# Shaping a nanobody against a LuxR family regulator

The target is a LuxR family transcriptional regulator from Actinomycetes, or possibly one domain of it.

Target sequence: MFGPRPTSILADSYLYSGRNDPGYDAFRDRVERLPNHLRATFDLLIQALPNKTIAKRLGLSEATVRSYISEIFAALGYTNRGELTITAIKAGY

Starting nanobody: EVQLVESGGGLVQPGGSLRLSCAASGFVFRSSFMSWVRQAPGKGLEWVATISQDVDYTDYVDSVKGRFTISRDNAKKSLYLQMNSLRAEDTAVYYCAKGIIGLNIIIYRGQGTLVTVSS

Modelled complex:
């Protein structure tokens, strides 16, 4: 999972702008307004962890994790985990 | 702009100790998993340790288990690596890193801090 296997290297820390891009202010605002239980799921979701791993880490069922992910998508305006993850990284998460 | 600045490297004898620090800015540190990676002379990057955003999960490469401890201070936006019982094979440039843990991808790393373990 996190073992000695970083096999894909984005070579330098300056490849992405981070949280200073004002085009992501609305996204950051919505993330910061998430209820605590959704925010806990969001923080793990954007690490590209499987639902089973998220469930284990949070002490939830996988069904509950799926439900929370759907609520996060609705709150943030996304339908795709990959797009949400990339946006979150660009917004400084 | 994301910045990661490592410090605390130096020359140390085998069996010695060092504590590395990393100052982070430009991203939401308290939400991020953070890692230490290292690069020995002439070698590729090796993952060393990872810590979750809320500290409830830590993991280490086998060669450093029991000797190294990763920690963080979210209020200070700082990441640490306590390195004890150092060996010559720990000689490397050490980098503080942020990425996507589930994909084993490093997105950001700093310039690194050199640790040399030599008699």
């Amino acid at each position: 999972m996190f073992g000695p296997r970083p096999t894909s290297i984005l070579a330098d820390s300056y490849l992405y702008s981070g949280r200073n891009d004002p085009g992501y202010d609305a996204f950051r605002d919505r993330v910061e307004r998430l209820p605590n239980h959704l925010r806990a799921t969001f923080d793990l979701l954007i690490q590209a962890l499987p639902n089973k791993t998220i469930a284990k880490r949070l002490g939830l069922s996988e069904a509950t994790v799926r439900s929370y992910i759907s609520e996060i998508f609705a709150a943030l305006g996304y339908t795709n985990r990959g797009e949400l993850t990339i946006t979150a990284i660009k917004a400084g998460y | 702009e994301v910045q990661l600045v490592e410090s605390g490297g130096g020359l140390v004898q085998p069996g010695g100790s060092l504590r590395l620090s990393c100052a982070a800015s430009g991203f939401v540190f308290r939400s991020s998993f953070m890692s230490w990676v290292r690069q020995a002379p002439g070698k590729g990057l090796e993952w060393v340790a990872t810590i979750s955003q809320d500290v409830d999960y830590t993991d280490y490469v086998d060669s450093v288990k029991g000797r190294f401890t990763i920690s963080r201070d979210n209020a200070k936006k700082s990441l640490y690596l306590q390195m004890n019982s150092l060996r010559a094979e720990d000689t490397a440039v050490y980098y503080c890193a942020k990425g996507i843990i589930g994909l084993n991808i490093i997105i950001y790393r700093g310039q690194g801090t050199l640790v040399t373990v030599s008699s």

Nothing here is measured in a lab: structures and outcomes alike are computed predictions. Numbering runs sequentially along each chain rather than by an antibody scheme, and residues are the nanobody's unless marked as the target's.

The site combines helices and loops. At the start, CDR3 lies against the target's N-terminal stretch and reaches its helical residues Gln47 and Ile89. CDR1 meets target Asp43, Leu44 and the C-terminal Gly92 and Tyr93, while CDR2 faces target Arg57.

## CDR2 beside target Arg57

With asparagine in place of Asp54, predicted affinity climbs. The aspartate forms a salt bridge with target Arg57, whereas the neutral amide has no steady partner, and Asp56 loses its bridge too. Meanwhile Ile105 gains packing against target Ile9, and Ile106 a backbone hydrogen bond to it. Better seating of CDR3 may outweigh the lost charge pairs. This mutant becomes the best design so far.

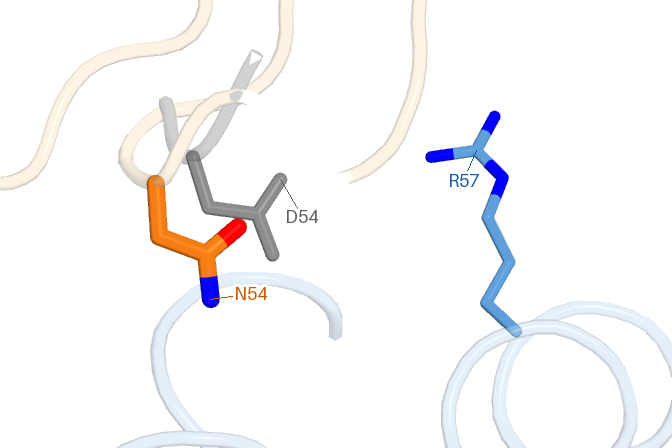
Asparagine (orange) in place of Asp54 (gray), with target Arg57 (blue). Only one of the repeated predictions is pictured each time, with dashes for its possible hydrogen bonds; the text counts only contacts that most of the models share.

## CDR3 along the target's N-terminal stretch

Leucine in place of Ile106 makes a far worse predicted binder. The isoleucine rests on target Pro6 and Ser8 and pairs its backbone with target Thr7 and Ile9, but the mutant cannot be placed with confidence. Beta-branched side chains favor an extended backbone, which may be why even an isomer falls short.

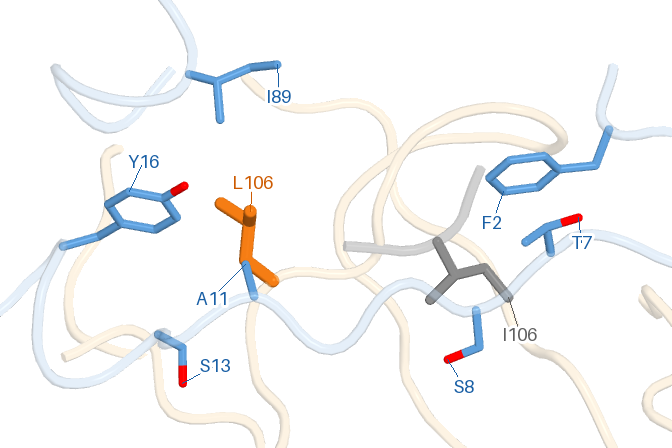
Leucine in place of Ile106, with target Thr7, Ser8 and Ala11.

Asparagine in place of Tyr108 seems highly unfavorable to modelled binding. The ring lies against target Ser13 and Tyr16, and without it no reliable pose emerges. A small amide presumably cannot cover the same surface.

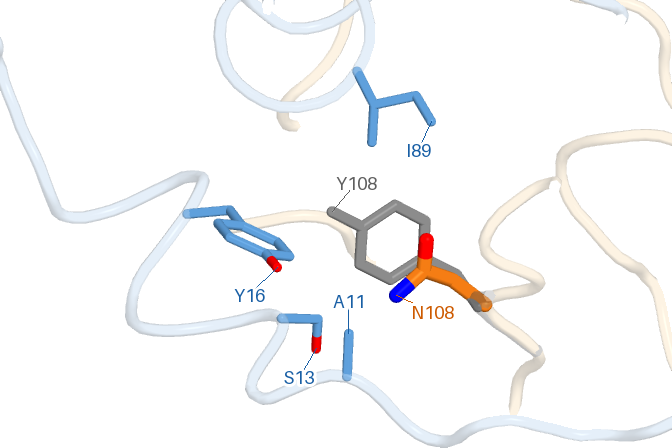
Asparagine in place of Tyr108, with target Ser13 and Tyr16.

Tyrosine in place of Ile107 is expected to leave the nanobody binding far less tightly. Ile107 makes a backbone hydrogen bond with target Ala11 and nestles against target Ile89. The mutant's position is uncertain, perhaps because a long phenol does not fit this aliphatic contact.

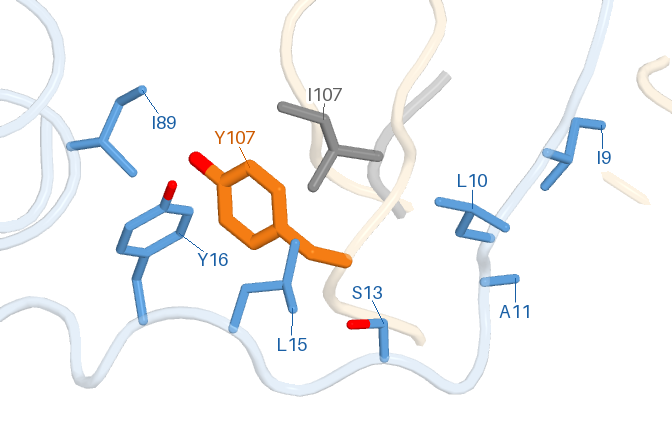
Tyrosine in place of Ile107, with target Leu10, Ala11 and Ile89.

For glutamate in place of Ile105, the computed verdict is strongly detrimental. Hydrophobic contact with target Ile9 gives way to an ill-defined complex. A carboxylate is costly to strip of water and probably suits that neighbor poorly.

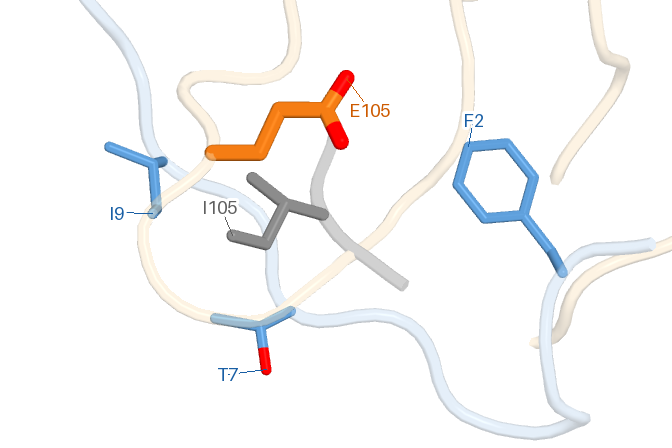
Glutamate in place of Ile105, with target Phe2, Thr7 and Ile9.

## Around target Gln47 and across CDR3

With histidine in place of Phe33, predicted affinity drops sharply. This CDR1 phenyl ring covers target Leu44 and Gln47, and the mutant finds no convincing pose. The patch appears to need more hydrophobic surface than a smaller, polar ring offers.

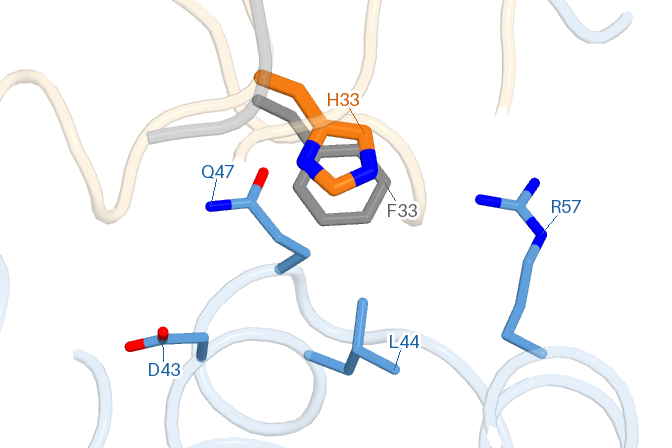
Histidine in place of Phe33, with target Asp43, Leu44 and Gln47.

Tyrosine in place of Gly102 gives a worse predicted binder. The glycine's backbone hydrogen bond to target Gln47 is traded for ring packing on target Leu49, and the nanobody shifts. Leu45 reaches target Ile9 and Asp56 regains its salt bridge, but Ile101 loses its bond to target Gln47, and Trp47 and Asn104 leave target Phe2. Glycine likely lets the loop approach the helix closely.

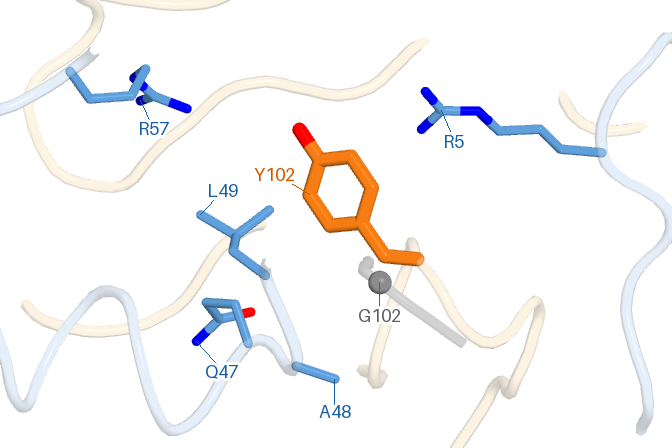
Tyrosine in place of Gly102, with target Gln47, Ala48 and Leu49.

Together, asparagine in place of Tyr57, leucine in place of Ile105 and tyrosine in place of Ile107 appear very unfavorable to predicted binding. The original residues touch target Arg57, Ile9 and Ile89 respectively, and the mutant has no dependable placement. Tyr107 is damaging alone and could account for this, leaving the other two mutations unjudged.

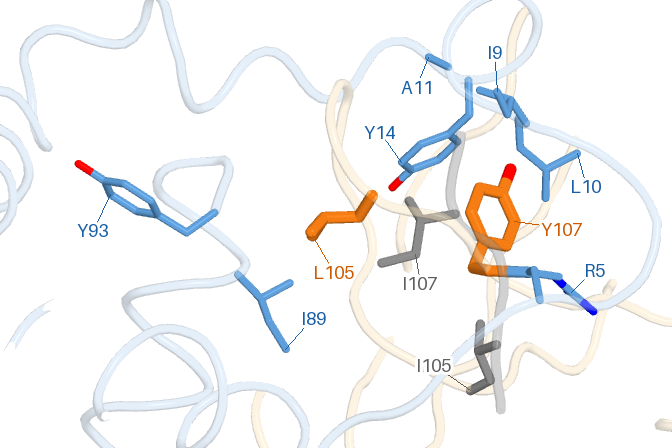
Tyrosine in place of Ile107 and leucine in place of Ile105, with target Ile9, Ala11 and Ile89.

Lysine in place of Ile101 is predicted to loosen binding greatly. The isoleucine sits among target Met1, Phe2 and Gln47, with a hydrogen bond from its backbone to the glutamine. With lysine the complex is unresolved, plausibly because a charge enters a largely nonpolar cluster.

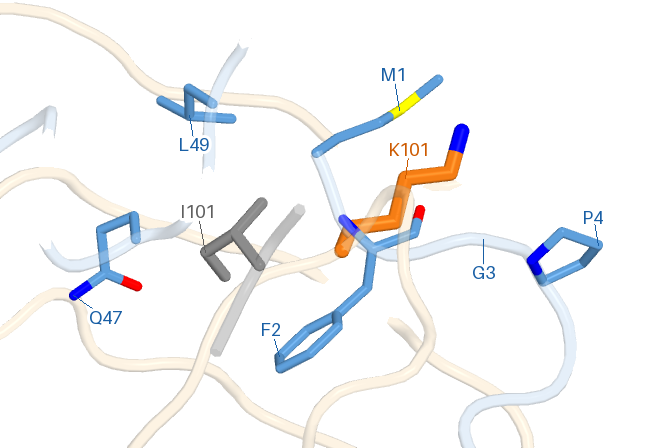
Lysine in place of Ile101, with target Met1, Phe2 and Gln47.

For asparagine in place of Arg30, histidine in place of Ile101 and asparagine in place of Ile106, the modelled effect is severely detrimental. Arg30 pairs with target Glu32, though it also lies near the like charge of target Arg39, and both isoleucines contact the target's N-terminal stretch. No trustworthy pose remains. Losing two hydrophobic side chains is a reasonable suspect, but the effects cannot be separated.

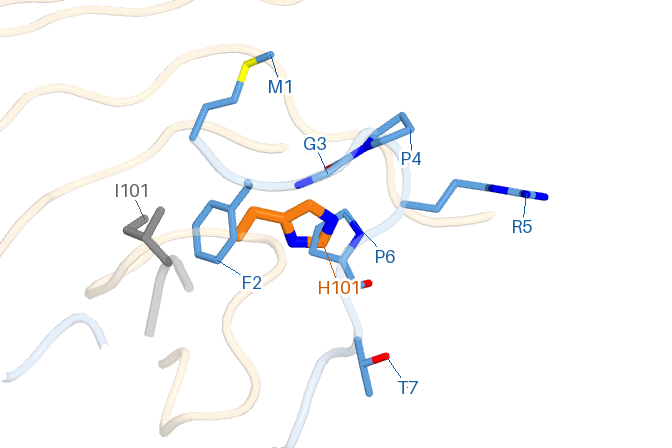
Histidine in place of Ile101, with target Met1, Phe2 and Gly3.

With serine in place of Ile106, computed affinity falls steeply. The packing on target Pro6 and Ser8 and the adjacent backbone pairing give way to an uncertain arrangement. Serine, like leucine, lacks a beta branch, which fits a need for isoleucine's shape.

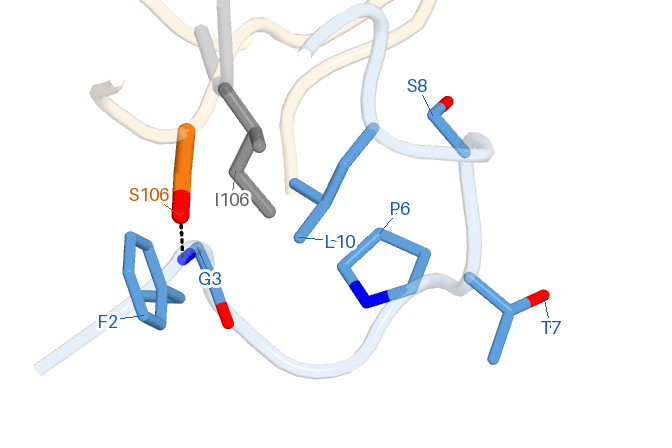
Serine in place of Ile106, with target Pro6, Thr7 and Ser8.

Lysine in place of Gly99, with leucine in place of both Ile101 and Ile106, yields a much poorer predicted binder. Gly99 only grazes target Phe2 and Gln47, where Ile101 also packs, so lysine might crowd the spot, though the mutant's pose is too doubtful to show it. Leu106 alone already causes a large loss.

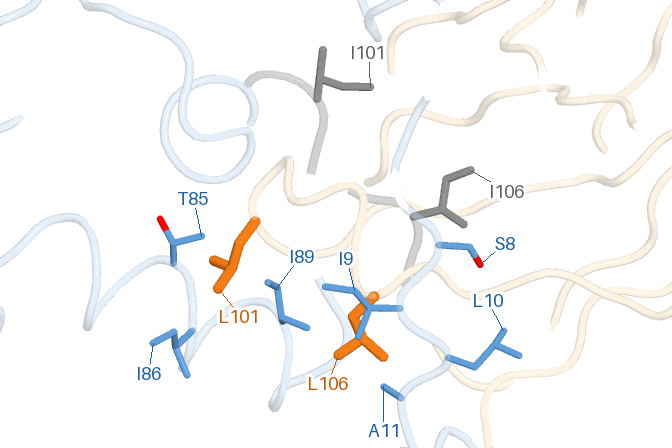
Leucine in place of Ile106 and Ile101, with target Ile9, Leu10 and Ile89.

## Polar contacts at the target's two ends

Tyrosine in place of Lys98 looks very unfavorable to computed binding. At the base of CDR3, the lysine donates a hydrogen bond to the backbone of target Tyr93. The mutant settles nowhere convincingly, suggesting that a rigid ring cannot stand in for the flexible, charged donor.

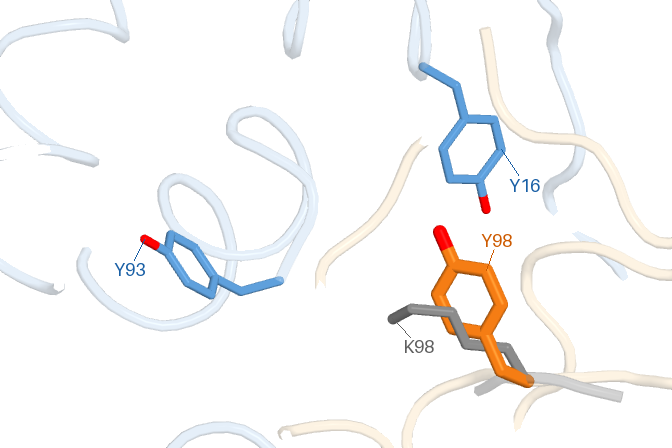
Tyrosine in place of Lys98, with target Tyr16 and Tyr93.

Aspartate in place of Asn104 is expected to leave the target less tightly held. The asparagine lies against target Phe2, Gly3 and Pro6 and bonds to the backbone of target Gly3 and Thr7, whereas aspartate merely brushes target Thr7 through Ile9. Trp47 also loses target Phe2, and Ile105 and Ile106 lose their contacts with target Ile9. A likely cause is that a carboxylate cannot donate a hydrogen bond to a backbone carbonyl. The best design so far still carries only Asn54.

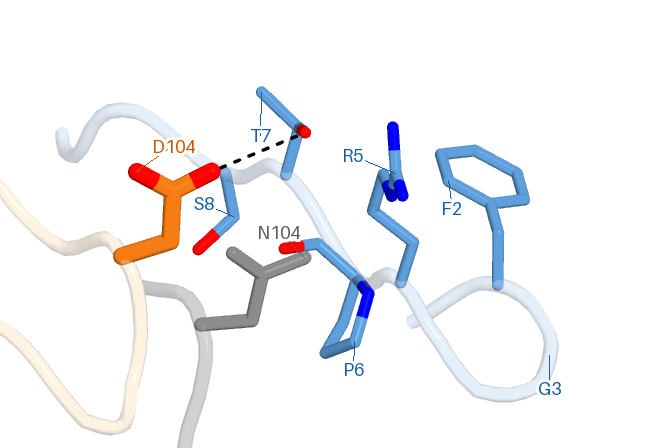
Aspartate in place of Asn104, with target Gly3, Pro6 and Thr7.

## The CDR2 face and its neighboring loops

For tryptophan in place of Thr50, asparagine in place of Asp56 and glutamine in place of Tyr57, the predicted verdict is beneficial. Thr50 scarcely reaches target Phe2, while the broad indole packs against both it and target Arg57. Gln57 keeps the tyrosine's contact with that arginine and adds a hydrogen bond, and position 56 has no steady partner before or after.

The pose shifts, bringing Asp59 into a salt bridge with target Arg57 and Phe33 against target Asp43. Val28 loses its bond to target Gly92 and its packing on target Tyr93, and Arg30 loses its salt bridge. Enclosing the arginine may explain the gain, but no single mutation can be credited. All three are carried forward.

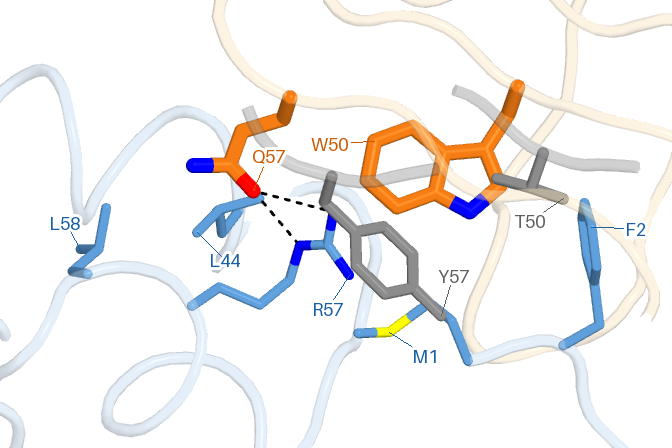
Glutamine in place of Tyr57 and tryptophan in place of Thr50, with target Phe2, Leu44 and Arg57.

With tyrosine in place of Gln57, leucine in place of Gly102 and glycine in place of Asn104, modelled affinity plunges. Beforehand, Gln57 bonds to target Arg57, Gly102 bonds to target Gln47, and Asn104 lightly touches the target's N-terminal loop. Afterwards there is no credible pose. Bulk at 102 may again interfere, although it is not tested alone here.

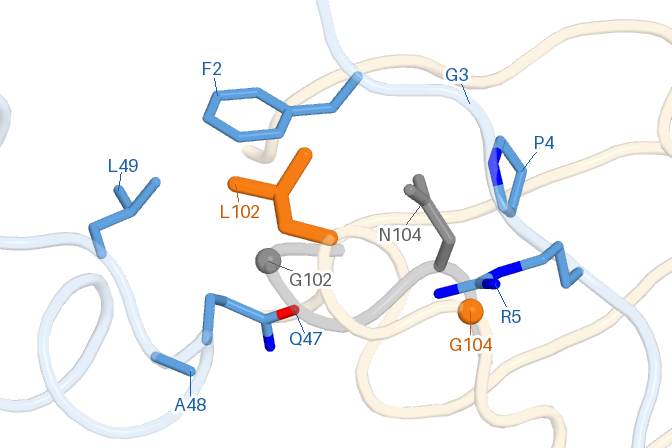
Glycine in place of Asn104 and leucine in place of Gly102, with target Gly3, Gln47 and Leu49.

Threonine in place of Phe27 produces a better predicted binder. This CDR1 phenylalanine only skims target Arg19, and threonine is similarly marginal beside target Gly18, Arg19 and Asn20. The contacts do not explain the gain, but the mutation joins the best design so far.

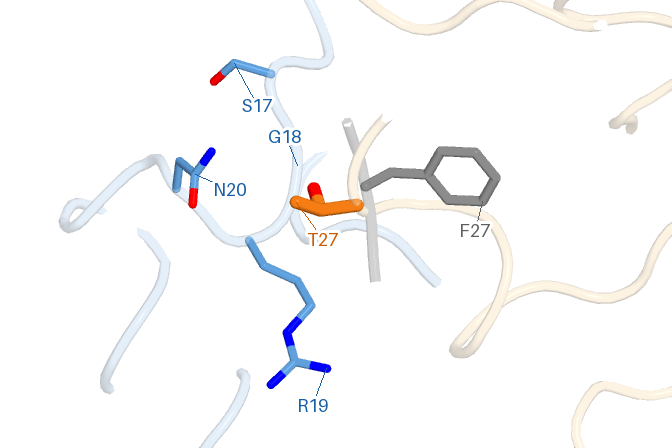
Threonine in place of Phe27, with target Gly18, Arg19 and Asn20.

Tyrosine in place of Trp50 seems unfavorable to predicted binding. The indole leans on target Arg57, while the phenol contacts target Phe2 instead. Gln53 loses a hydrogen bond to target Asp43, and CDR1 rearranges: Ser31 replaces Ser32 in bonding to target Gly92, and Arg30 replaces Ser31 against target Tyr93 while nearing the like charge of target Arg28. The larger ring may hold this face in better register, and Trp50 stays.

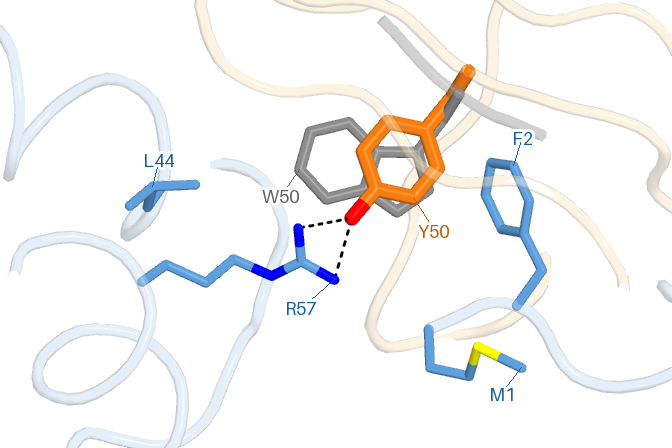
Tyrosine in place of Trp50, with target Phe2, Leu44 and Arg57.

## The interface as a whole

The best design overall carries Thr27, Trp50, Asn54, Asn56 and Gln57. It has a confidently modelled interface and is predicted to bind far better than the starting nanobody.

Final sequence: EVQLVESGGGLVQPGGSLRLSCAASGTVFRSSFMSWVRQAPGKGLEWVAWISQNVNQTDYVDSVKGRFTISRDNAKKSLYLQMNSLRAEDTAVYYCAKGIIGLNIIIYRGQGTLVTVSS

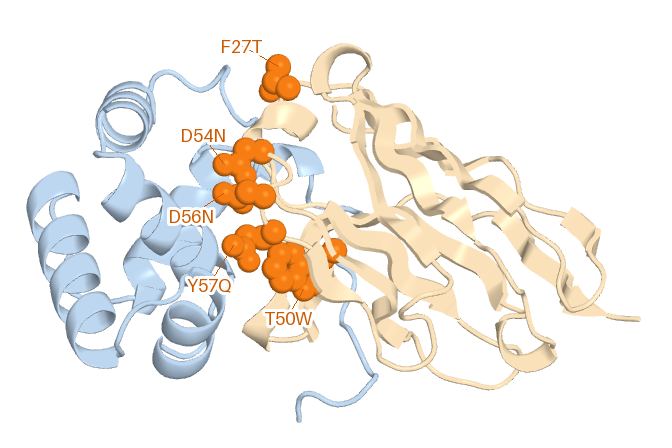
The final complex, with the target pale blue, the nanobody pale orange and side chains that differ from the start as orange spheres.

The predictions favor a hydrophobic center, with Phe33 over target Leu44 and Gln47, Ile100 and Ile101 against that glutamine, Leu103 on target Ala48 and Ile107 on target Ile89. They favor glycine at 102 for close backbone pairing, and the donors Lys98 and Asn104 for the backbone at the target's two ends. Around target Arg57, they prefer a broad aromatic at 50 alongside Gln57 and Asp59, with a neutral amide at 54.

They also favor keeping Ile105, Ile106 and Tyr108, where substitutions are costly in the earlier pose, although these are not among the final design's main contacts. The changes they discourage are charge at 101, 104 or 105, bulk at 102 or 107, tyrosine at 98, a polar ring at 33, and even the seemingly conservative leucine at 106.